Interviewer: The target is the UPF0102 protein DCC59_15095, from Chloroflexota.

Target sequence: MMKHNQRIGAWGEETAAAWLAERGFEIAARNVRTPYGEIDIVAKANGVFYFVEVKTLTAPKTFLPEHQITARKREHMLNAAAHYAAEHEVDRWQVDAISVEGKPGGTPVILRFENIQ

Starting binder sequence: VKLTPAQRRAASAARFLRRRAREVGIPPRVRHRRGSTEIRIRVSSEEFDRLFALVLEYRELAAAQ

Computed backbone of the complex, before any changes:
Amino acid sequence: MMKHNQRIGAWGEETAAAWLAERGFEIAARNVRTPYGEIDIVAKANGVFYFVEVKTLTAPKTFLPEHQITARKREHMLNAAAHYAAEHEVDRWQVDAISVEGKPGGTPVILRFENIQ
Amino acid sequence: VKLTPAQRRAASAARFLRRRAREVGIPPRVRHRRGSTEIRIRVSSEEFDRLFALVLEYRELAAAQ
Repeated sequence: MMKHNQRIGAWGEETAAAWLAERGFEIAARNVRTPYGEIDIVAKANGVFYFVEVKTLTAPKTFLPEHQITARKREHMLNAAAHYAAEHEVDRWQVDAISVEGKPGGTPVILRFENIQ
Repeated sequence: VKLTPAQRRAASAARFLRRRAREVGIPPRVRHRRGSTEIRIRVSSEEFDRLFALVLEYRELAAAQ
């Protein structure tokens, strides 16, 4: 079965997807692979596609570099989004990041960074 | 009106981000409504790196409490 860290990440992604759906977004795909990396959530609303990176922030003991979205990671996210958009003939799109703060069973705090391009 | 713990955390995070972003010269584009557990942030790519670092800073400070 999934390891603890994988379950926390899966919870964060499910939480972000549910949060988007509650706000009228259609979840078109999840965990989409591209030559530039994986896109966590592909959502759409009002003719716009939203390529979403999800970060789950639980109670940390030590802050580590993997908690950051570096400039190189962001570049990979943008390239993956552009690749998907070209393949699927998507005209209007943006890249967002969603931070899910909390743990399974609790009410999370959601931070949405809009259009991080 | 009394806020839930999550609503209080969101309000505290939003206040922290607005203050710290202003202090470091990032235009404040943080949106948060009282009673919400959601914070919406509009940024440029350069500002995103710095703002996300402030989110991690907030969590570190909050965890120390």

All structures and outcomes discussed here are a structural model's predictions, plausible but unconfirmed by measurement.

What does p.Leu17Arg do in the binder's first helix?

Designer: It makes the binder far less likely to bind, by the model. Leu17 only grazes the target's Leu111, yet with arginine the binder can no longer be placed reliably. So slight a contact hardly explains this; perhaps leucine supports the binder's own fold. The starting design remains the parent sequence, which changes only when a variant improves on it.

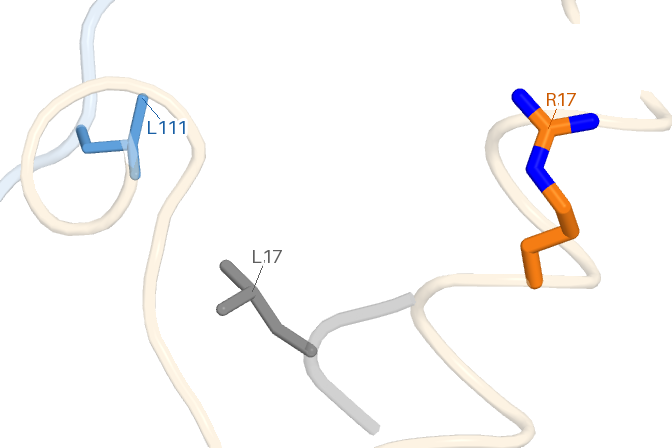
Close-up of p.Leu17Arg laid onto the parent's pose, with the old side chain gray, the new one orange and target Leu111 blue. Only one of the repeated predictions is pictured each time, with dashes for its possible hydrogen bonds; the text counts only contacts that most of the models share.

Interviewer: What about p.Arg42Lys, in the binder's strand?

Designer: The modelled interaction is about the same. Arginine lies against the target's Glu114 and forms a salt bridge with it, while lysine keeps the contact without the bridge. That particular bridge seems to add little. Arg42 stays.

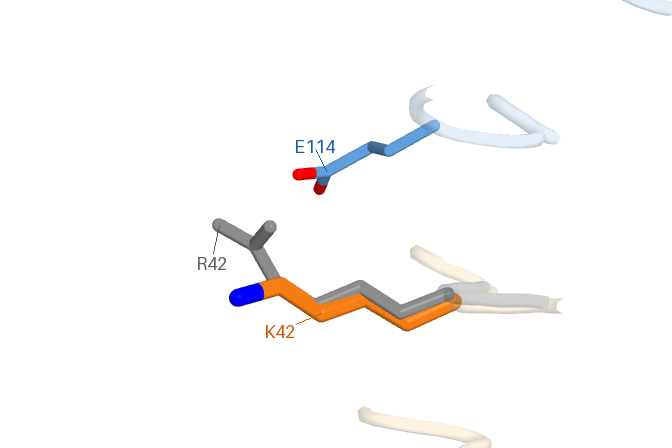
The p.Arg42Lys mutation with target Glu114.

Interviewer: And p.Thr37Trp, in the loop before that strand?

Designer: Binding becomes much less likely, by the model. Thr37 hydrogen-bonds to the target's Ile110, backbone to backbone, whereas the tryptophan variant has no dependable bound arrangement. A bulky ring may be hard to accommodate where the two backbones meet.

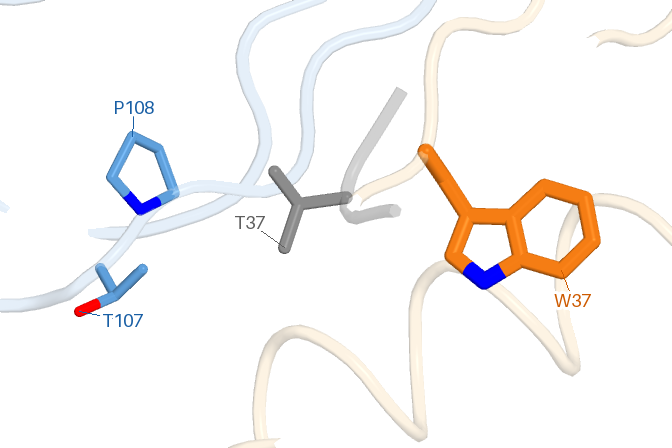
The p.Thr37Trp mutation near target Thr107 and Pro108.

Interviewer: How does p.Arg9Tyr fare in the first helix?

Designer: The modelled interaction gets stronger, and Tyr9 enters the parent sequence. Arginine touches the target's Val109 and hydrogen-bonds to the backbone of its Thr107. Tyrosine gives up that bond but keeps Val109, and it both rests against and hydrogen-bonds to target Glu101. A rigid ring probably covers this patch of strand better than a flexible chain does.

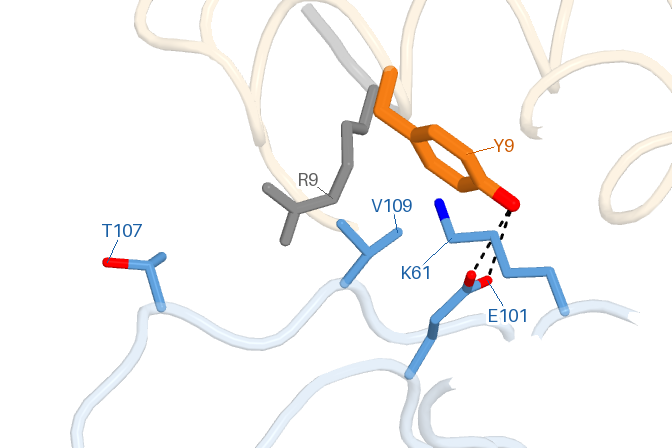
The p.Arg9Tyr mutation among target Lys61, Glu101, Thr107 and Val109.

Interviewer: What happens with p.Leu17Met?

Designer: This variant is less likely to bind, by the model, so Leu17 stays. The light touch on target Leu111 disappears, although binder Arg59 gains a hydrogen bond to the backbone of target Leu57. Since methionine is also hydrophobic, leucine's branched shape may be what matters.

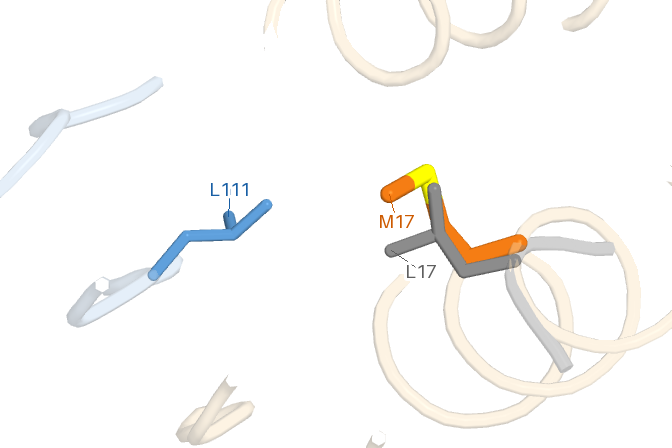
The p.Leu17Met mutation with target Leu111.

Interviewer: And p.Asp49Gly, in the second helix?

Designer: It strengthens the modelled interaction and is carried forward. Aspartate forms a salt bridge with the target's Arg74, while glycine merely brushes its Ile69. Elsewhere, binder Ile41 gains contact with target Leu111. Losing a bridge and putting glycine in a helix would usually cost something, so the local contacts don't explain the gain. The binder may settle a little differently.

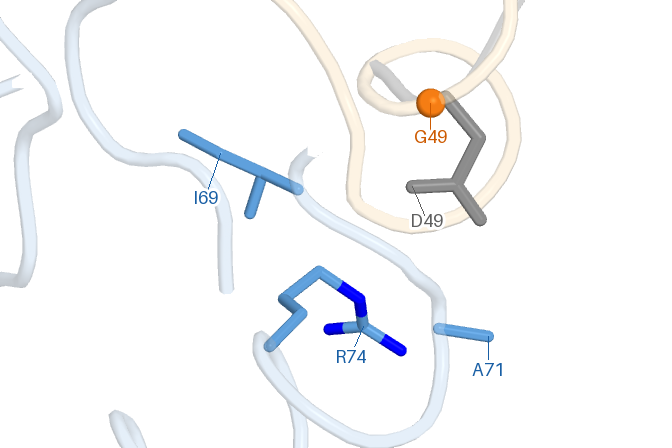
The p.Asp49Gly mutation near target Ile69, Ala71 and Arg74.

Interviewer: What does p.Ile39Asn do in the strand?

Designer: The modelled interaction gets weaker. Both residues make backbone hydrogen bonds with the target's Ile110 and Arg112, but asparagine loses isoleucine's contact with target Leu111. A polar amide is presumably a poor partner for that hydrophobic side chain. Binder Glu38 newly touches target Ile110, which does not make up the difference.

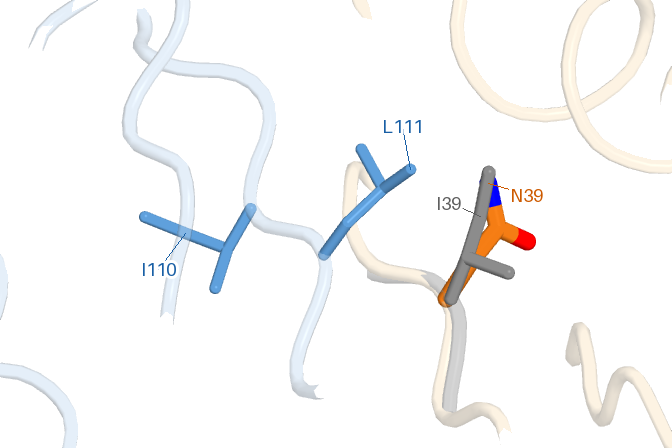
The p.Ile39Asn mutation beside target Ile110 and Leu111.

Interviewer: How about p.Leu56Lys, in the second helix?

Designer: By the model, it is far less likely to bind. Leucine nestles among the target's Leu57, Phe63, His67 and Gln68, and lysine retains only Phe63. The losses spread: binder Ile41 leaves target Leu111, binder Phe52 leaves target Lys55, and binder Arg42 loses its salt bridge. This largely nonpolar patch probably accommodates a charge badly.

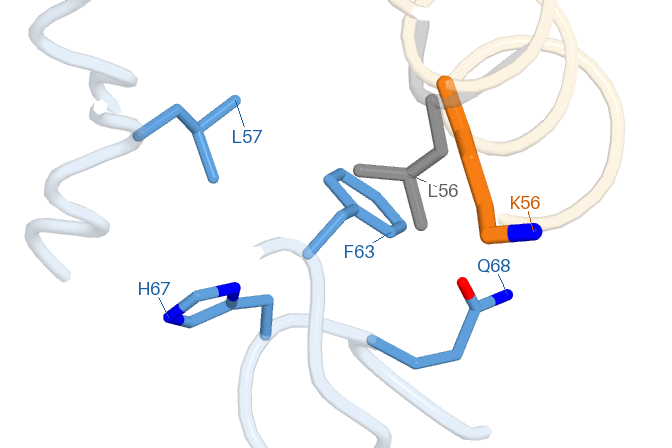
The p.Leu56Lys mutation among target Leu57, Phe63, His67 and Gln68.

Interviewer: And p.Leu51Met, in the same helix?

Designer: The model makes this one more likely to bind, so Met51 joins Tyr9 and Gly49 in the parent sequence. Leucine sits against the target's Phe113, whereas methionine only skims it. The contacts offer no explanation for the improvement.

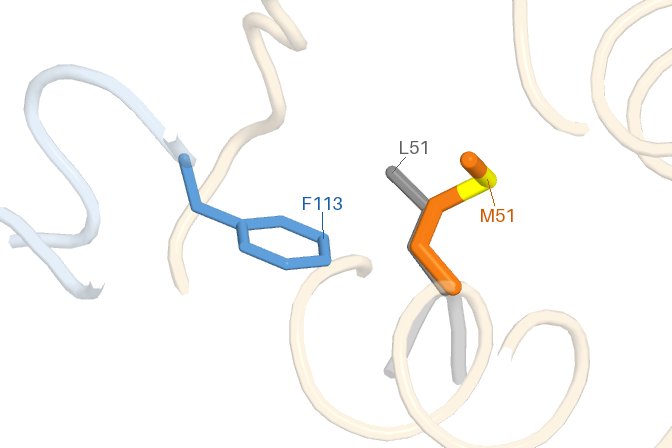
The p.Leu51Met mutation with target Phe113.

Interviewer: What comes of p.Ala13His, in the first helix?

Designer: The predicted likelihood of binding hardly moves. Alanine has no consistent contact with the target, while histidine hydrogen-bonds to its Glu101 and touches its Leu111. Other contacts appear too, including binder Ala10 with target Val109, but binder Arg59 and Ala63 both lose target Lys61. Gains and losses may cancel, and Ala13 is retained.

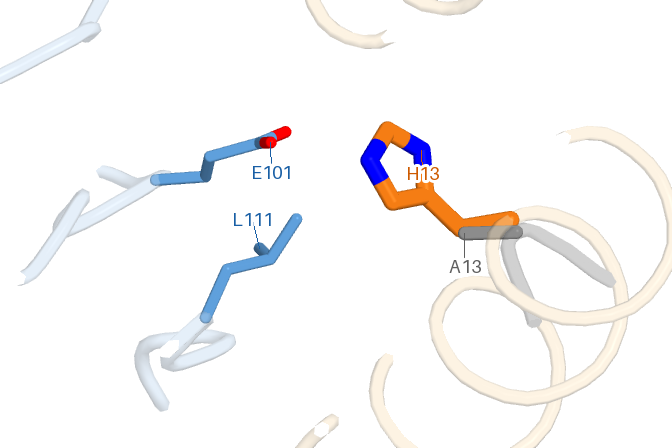
The p.Ala13His mutation near target Glu101 and Leu111.

Interviewer: What about p.Ile41Gly, in the strand?

Designer: The modelled interaction becomes much weaker. Isoleucine lies against the target's Phe113 and makes backbone hydrogen bonds with its Arg112 and Glu114. Glycine keeps none of that, only grazing target Glu114 and Asn115. Binder Ile39 also loses its backbone bond to target Ile110, while binder Gly35 gains one there. A beta-branched side chain probably holds the strand in position, and flexible glycine lets the pairing slip.

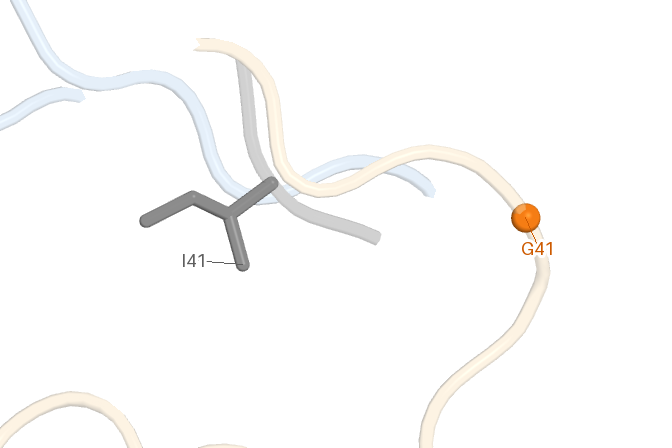
The p.Ile41Gly mutation, with the parent binder laid onto the variant's pose.

Interviewer: And p.Ser45Thr, early in the second helix?

Designer: It is less likely to bind, by the model. Both residues touch the target's Arg74 and Gln117, and threonine adds hydrogen bonds to the backbone of target Ile116 and Gln117. The contacts don't account for the decline, though threonine is generally an awkward fit in helices.

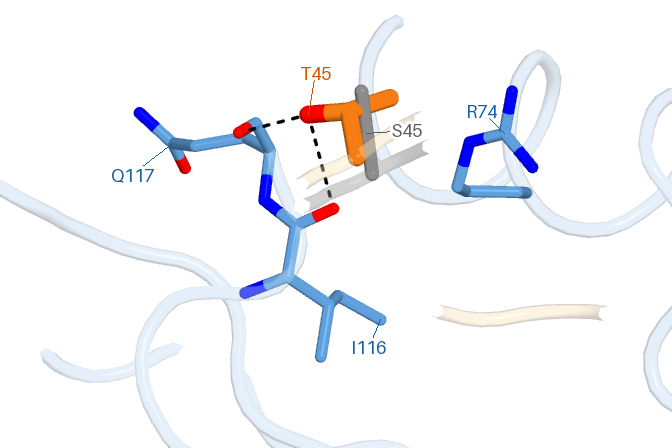
The p.Ser45Thr mutation beside target Arg74, Ile116 and Gln117.

Interviewer: How does p.Ala10Ile fare in the first helix?

Designer: It weakens the modelled interaction. Alanine just reaches the target's Val109, while isoleucine presses against both that residue and target Leu111, and the binder's strand gains contacts too. More contact is not automatically better. The extra bulk might disturb how the helix sits, but that is a guess.

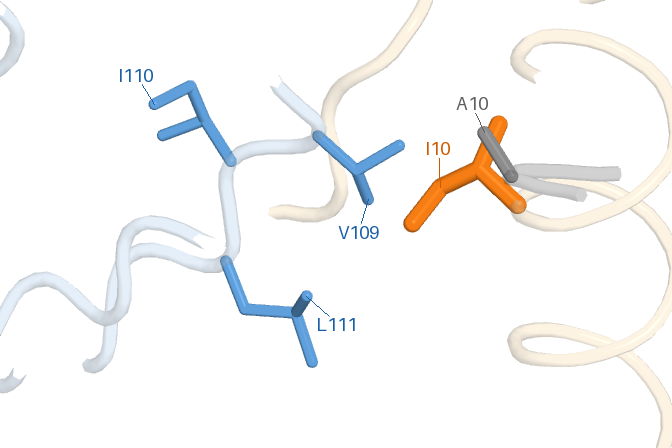
The p.Ala10Ile mutation near target Val109, Ile110 and Leu111.

Interviewer: What does p.Arg59Asn do in the second helix?

Designer: Binding is less likely, by the model. Arginine contacts the target's Leu57 and Lys61, hydrogen-bonds to the backbone of its Thr58 and forms a salt bridge with its Glu101. Asparagine touches target Leu57 and Phe63 and hydrogen-bonds to Glu101, but loses the bridge and the backbone bond. Arginine's reach and charge appear useful for spanning the target's strand and loop.

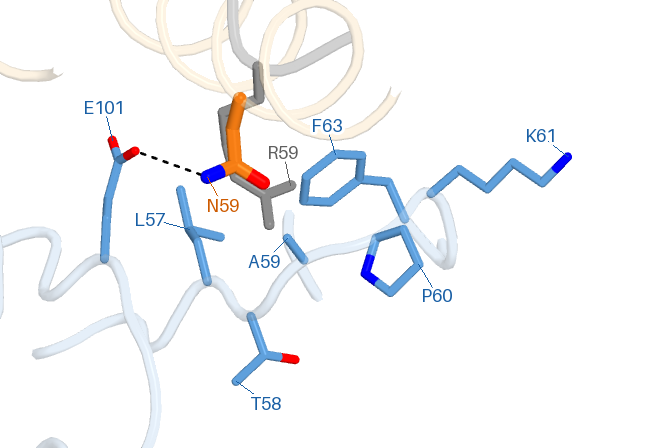
The p.Arg59Asn mutation with target Leu57 through Lys61, Phe63 and Glu101.

Interviewer: Back in the strand, what about p.Ile39Phe?

Designer: The modelled interaction gets far weaker. Like isoleucine, phenylalanine touches target Leu111 and keeps the backbone bonds to target Ile110 and Arg112, so the contacts leave the drop unexplained. Taken with the asparagine variant, it suggests that the position needs a particular shape as well as a hydrophobic side chain.

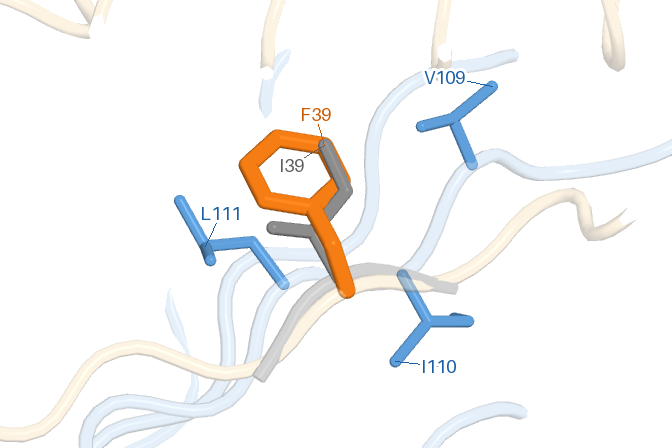
The p.Ile39Phe mutation beside target Val109, Ile110 and Leu111.

Interviewer: And p.Tyr9Phe?

Designer: It is about as likely to bind as the parent sequence, by the model. Either ring rests on the target's Glu101 and Val109, though with phenylalanine binder Glu38 loses a hydrogen bond to target Trp19. Tyrosine's own hydrogen bond to Glu101 comes and goes between variants and is absent in this parent, so the ring probably matters more than the hydroxyl. Tyr9 stays.

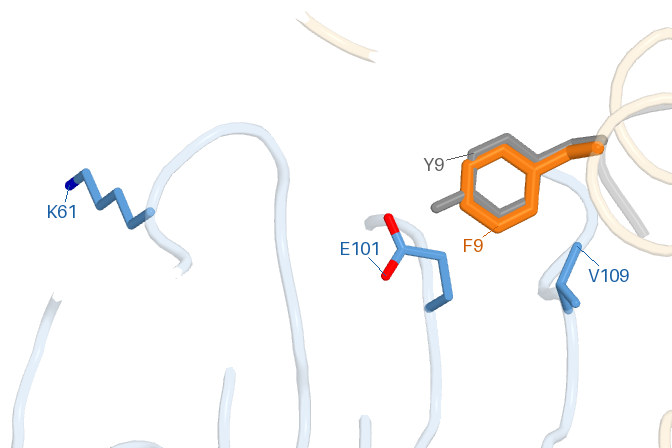
The p.Tyr9Phe mutation near target Lys61, Glu101 and Val109.

Interviewer: What happens with p.Phe52Ala, in the second helix?

Designer: The model rates it much less likely to bind. Phenylalanine contacts the target's Lys55 and Phe113, while alanine scarcely reaches Phe113. Binder Leu56 also loses target His67, and contacts farther along the helix rearrange. Removing the ring probably leaves a gap between the helix and the target's strands.

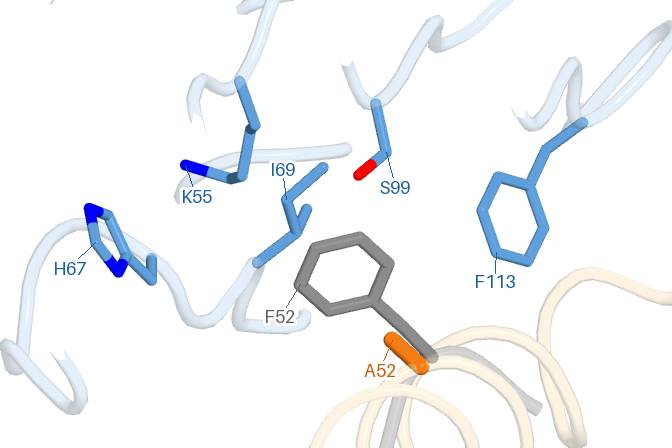
The p.Phe52Ala mutation among target Lys55, His67, Ile69, Ser99 and Phe113.

Interviewer: How about p.Phe48Tyr, a helical turn away?

Designer: The modelled interaction gets stronger, and the parent sequence takes up Tyr48. It keeps phenylalanine's contacts with the target's Ile69, Ala97, Phe113 and Ile116, and extends to target Arg74 and Met77. Nearby, binder Val43 meets Phe113 and binder Ser45 gains a backbone bond with target Gln117, although binder Leu56 and Ala63 lose some contact. The slightly longer side chain seems to fill this pocket better, with no hydrogen bond evident for its hydroxyl.

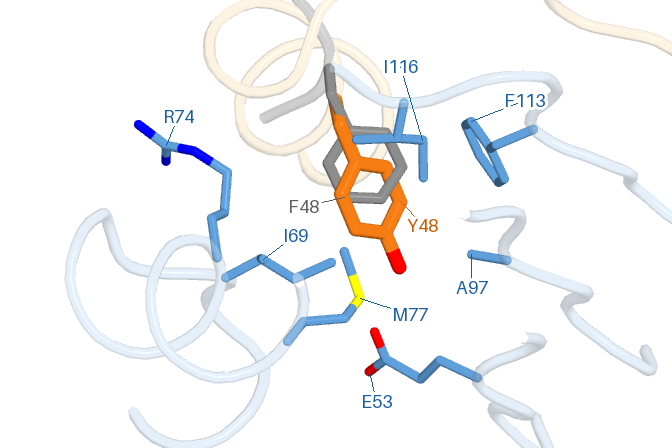
The p.Phe48Tyr mutation among target Glu53, Ile69, Arg74, Met77, Ala97, Phe113 and Ile116.

Interviewer: And p.Ile39Gln, in the strand?

Designer: That variant is far less likely to bind, by the model. Glutamine preserves the backbone bonds to target Ile110 and Arg112 and the contact with target Leu111, so no lost contact explains it. Asparagine, phenylalanine and glutamine all lack isoleucine's compact, beta-branched hydrocarbon shape, which may be what this strand needs.

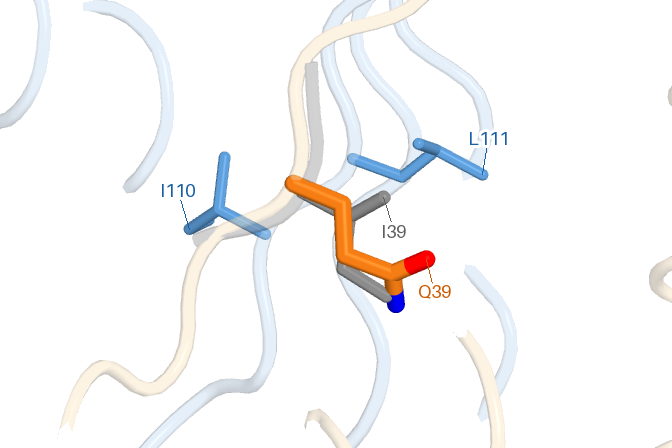
The p.Ile39Gln mutation beside target Ile110 and Leu111.

Interviewer: Which design comes out best overall?

Designer: The one carrying p.Arg9Tyr/p.Phe48Tyr/p.Asp49Gly/p.Leu51Met. By the model, it is far more likely to bind than the starting design, and its interface is predicted with confidence.

Final binder sequence: VKLTPAQRYAASAARFLRRRAREVGIPPRVRHRRGSTEIRIRVSSEEYGRMFALVLEYRELAAAQ

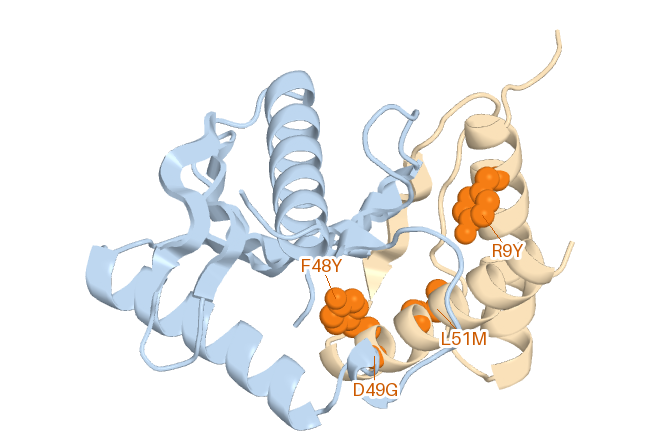
The whole final complex, with the target pale blue, the binder pale orange and the side chains that differ from the start as orange spheres.

Interviewer: So what does this target want from a binder?

Designer: The predictions favor a strand that pairs with the backbone of the target's Ile110, Arg112 and Glu114, through binder Thr37, Ile39 and Ile41. Those isoleucines also cover target Leu111 and Phe113. Alongside them, binder Glu38 and Arg40 form salt bridges with target Arg23 and Glu114, though no variant tests their worth.

On the binder's second helix, the model prefers tyrosine at 48 in the pocket around target Ile69, Met77 and Phe113, a large hydrophobic ring at 52, leucine at 56 against target Phe63 and His67, and a long, positive side chain at 59 reaching target Glu101. On the first helix, it prefers an aromatic ring at 9 over target Glu101 and Val109. Binder Gly49 and Met51 are favored too, for unclear reasons.

The predictions argue most strongly against stripping the binder's side chains at 41 or 52, placing positive charge at 17 or 56, putting tryptophan at 37, or replacing isoleucine at 39. They also disfavor the larger, branched residues tried at 10 and 45, even though both add contacts.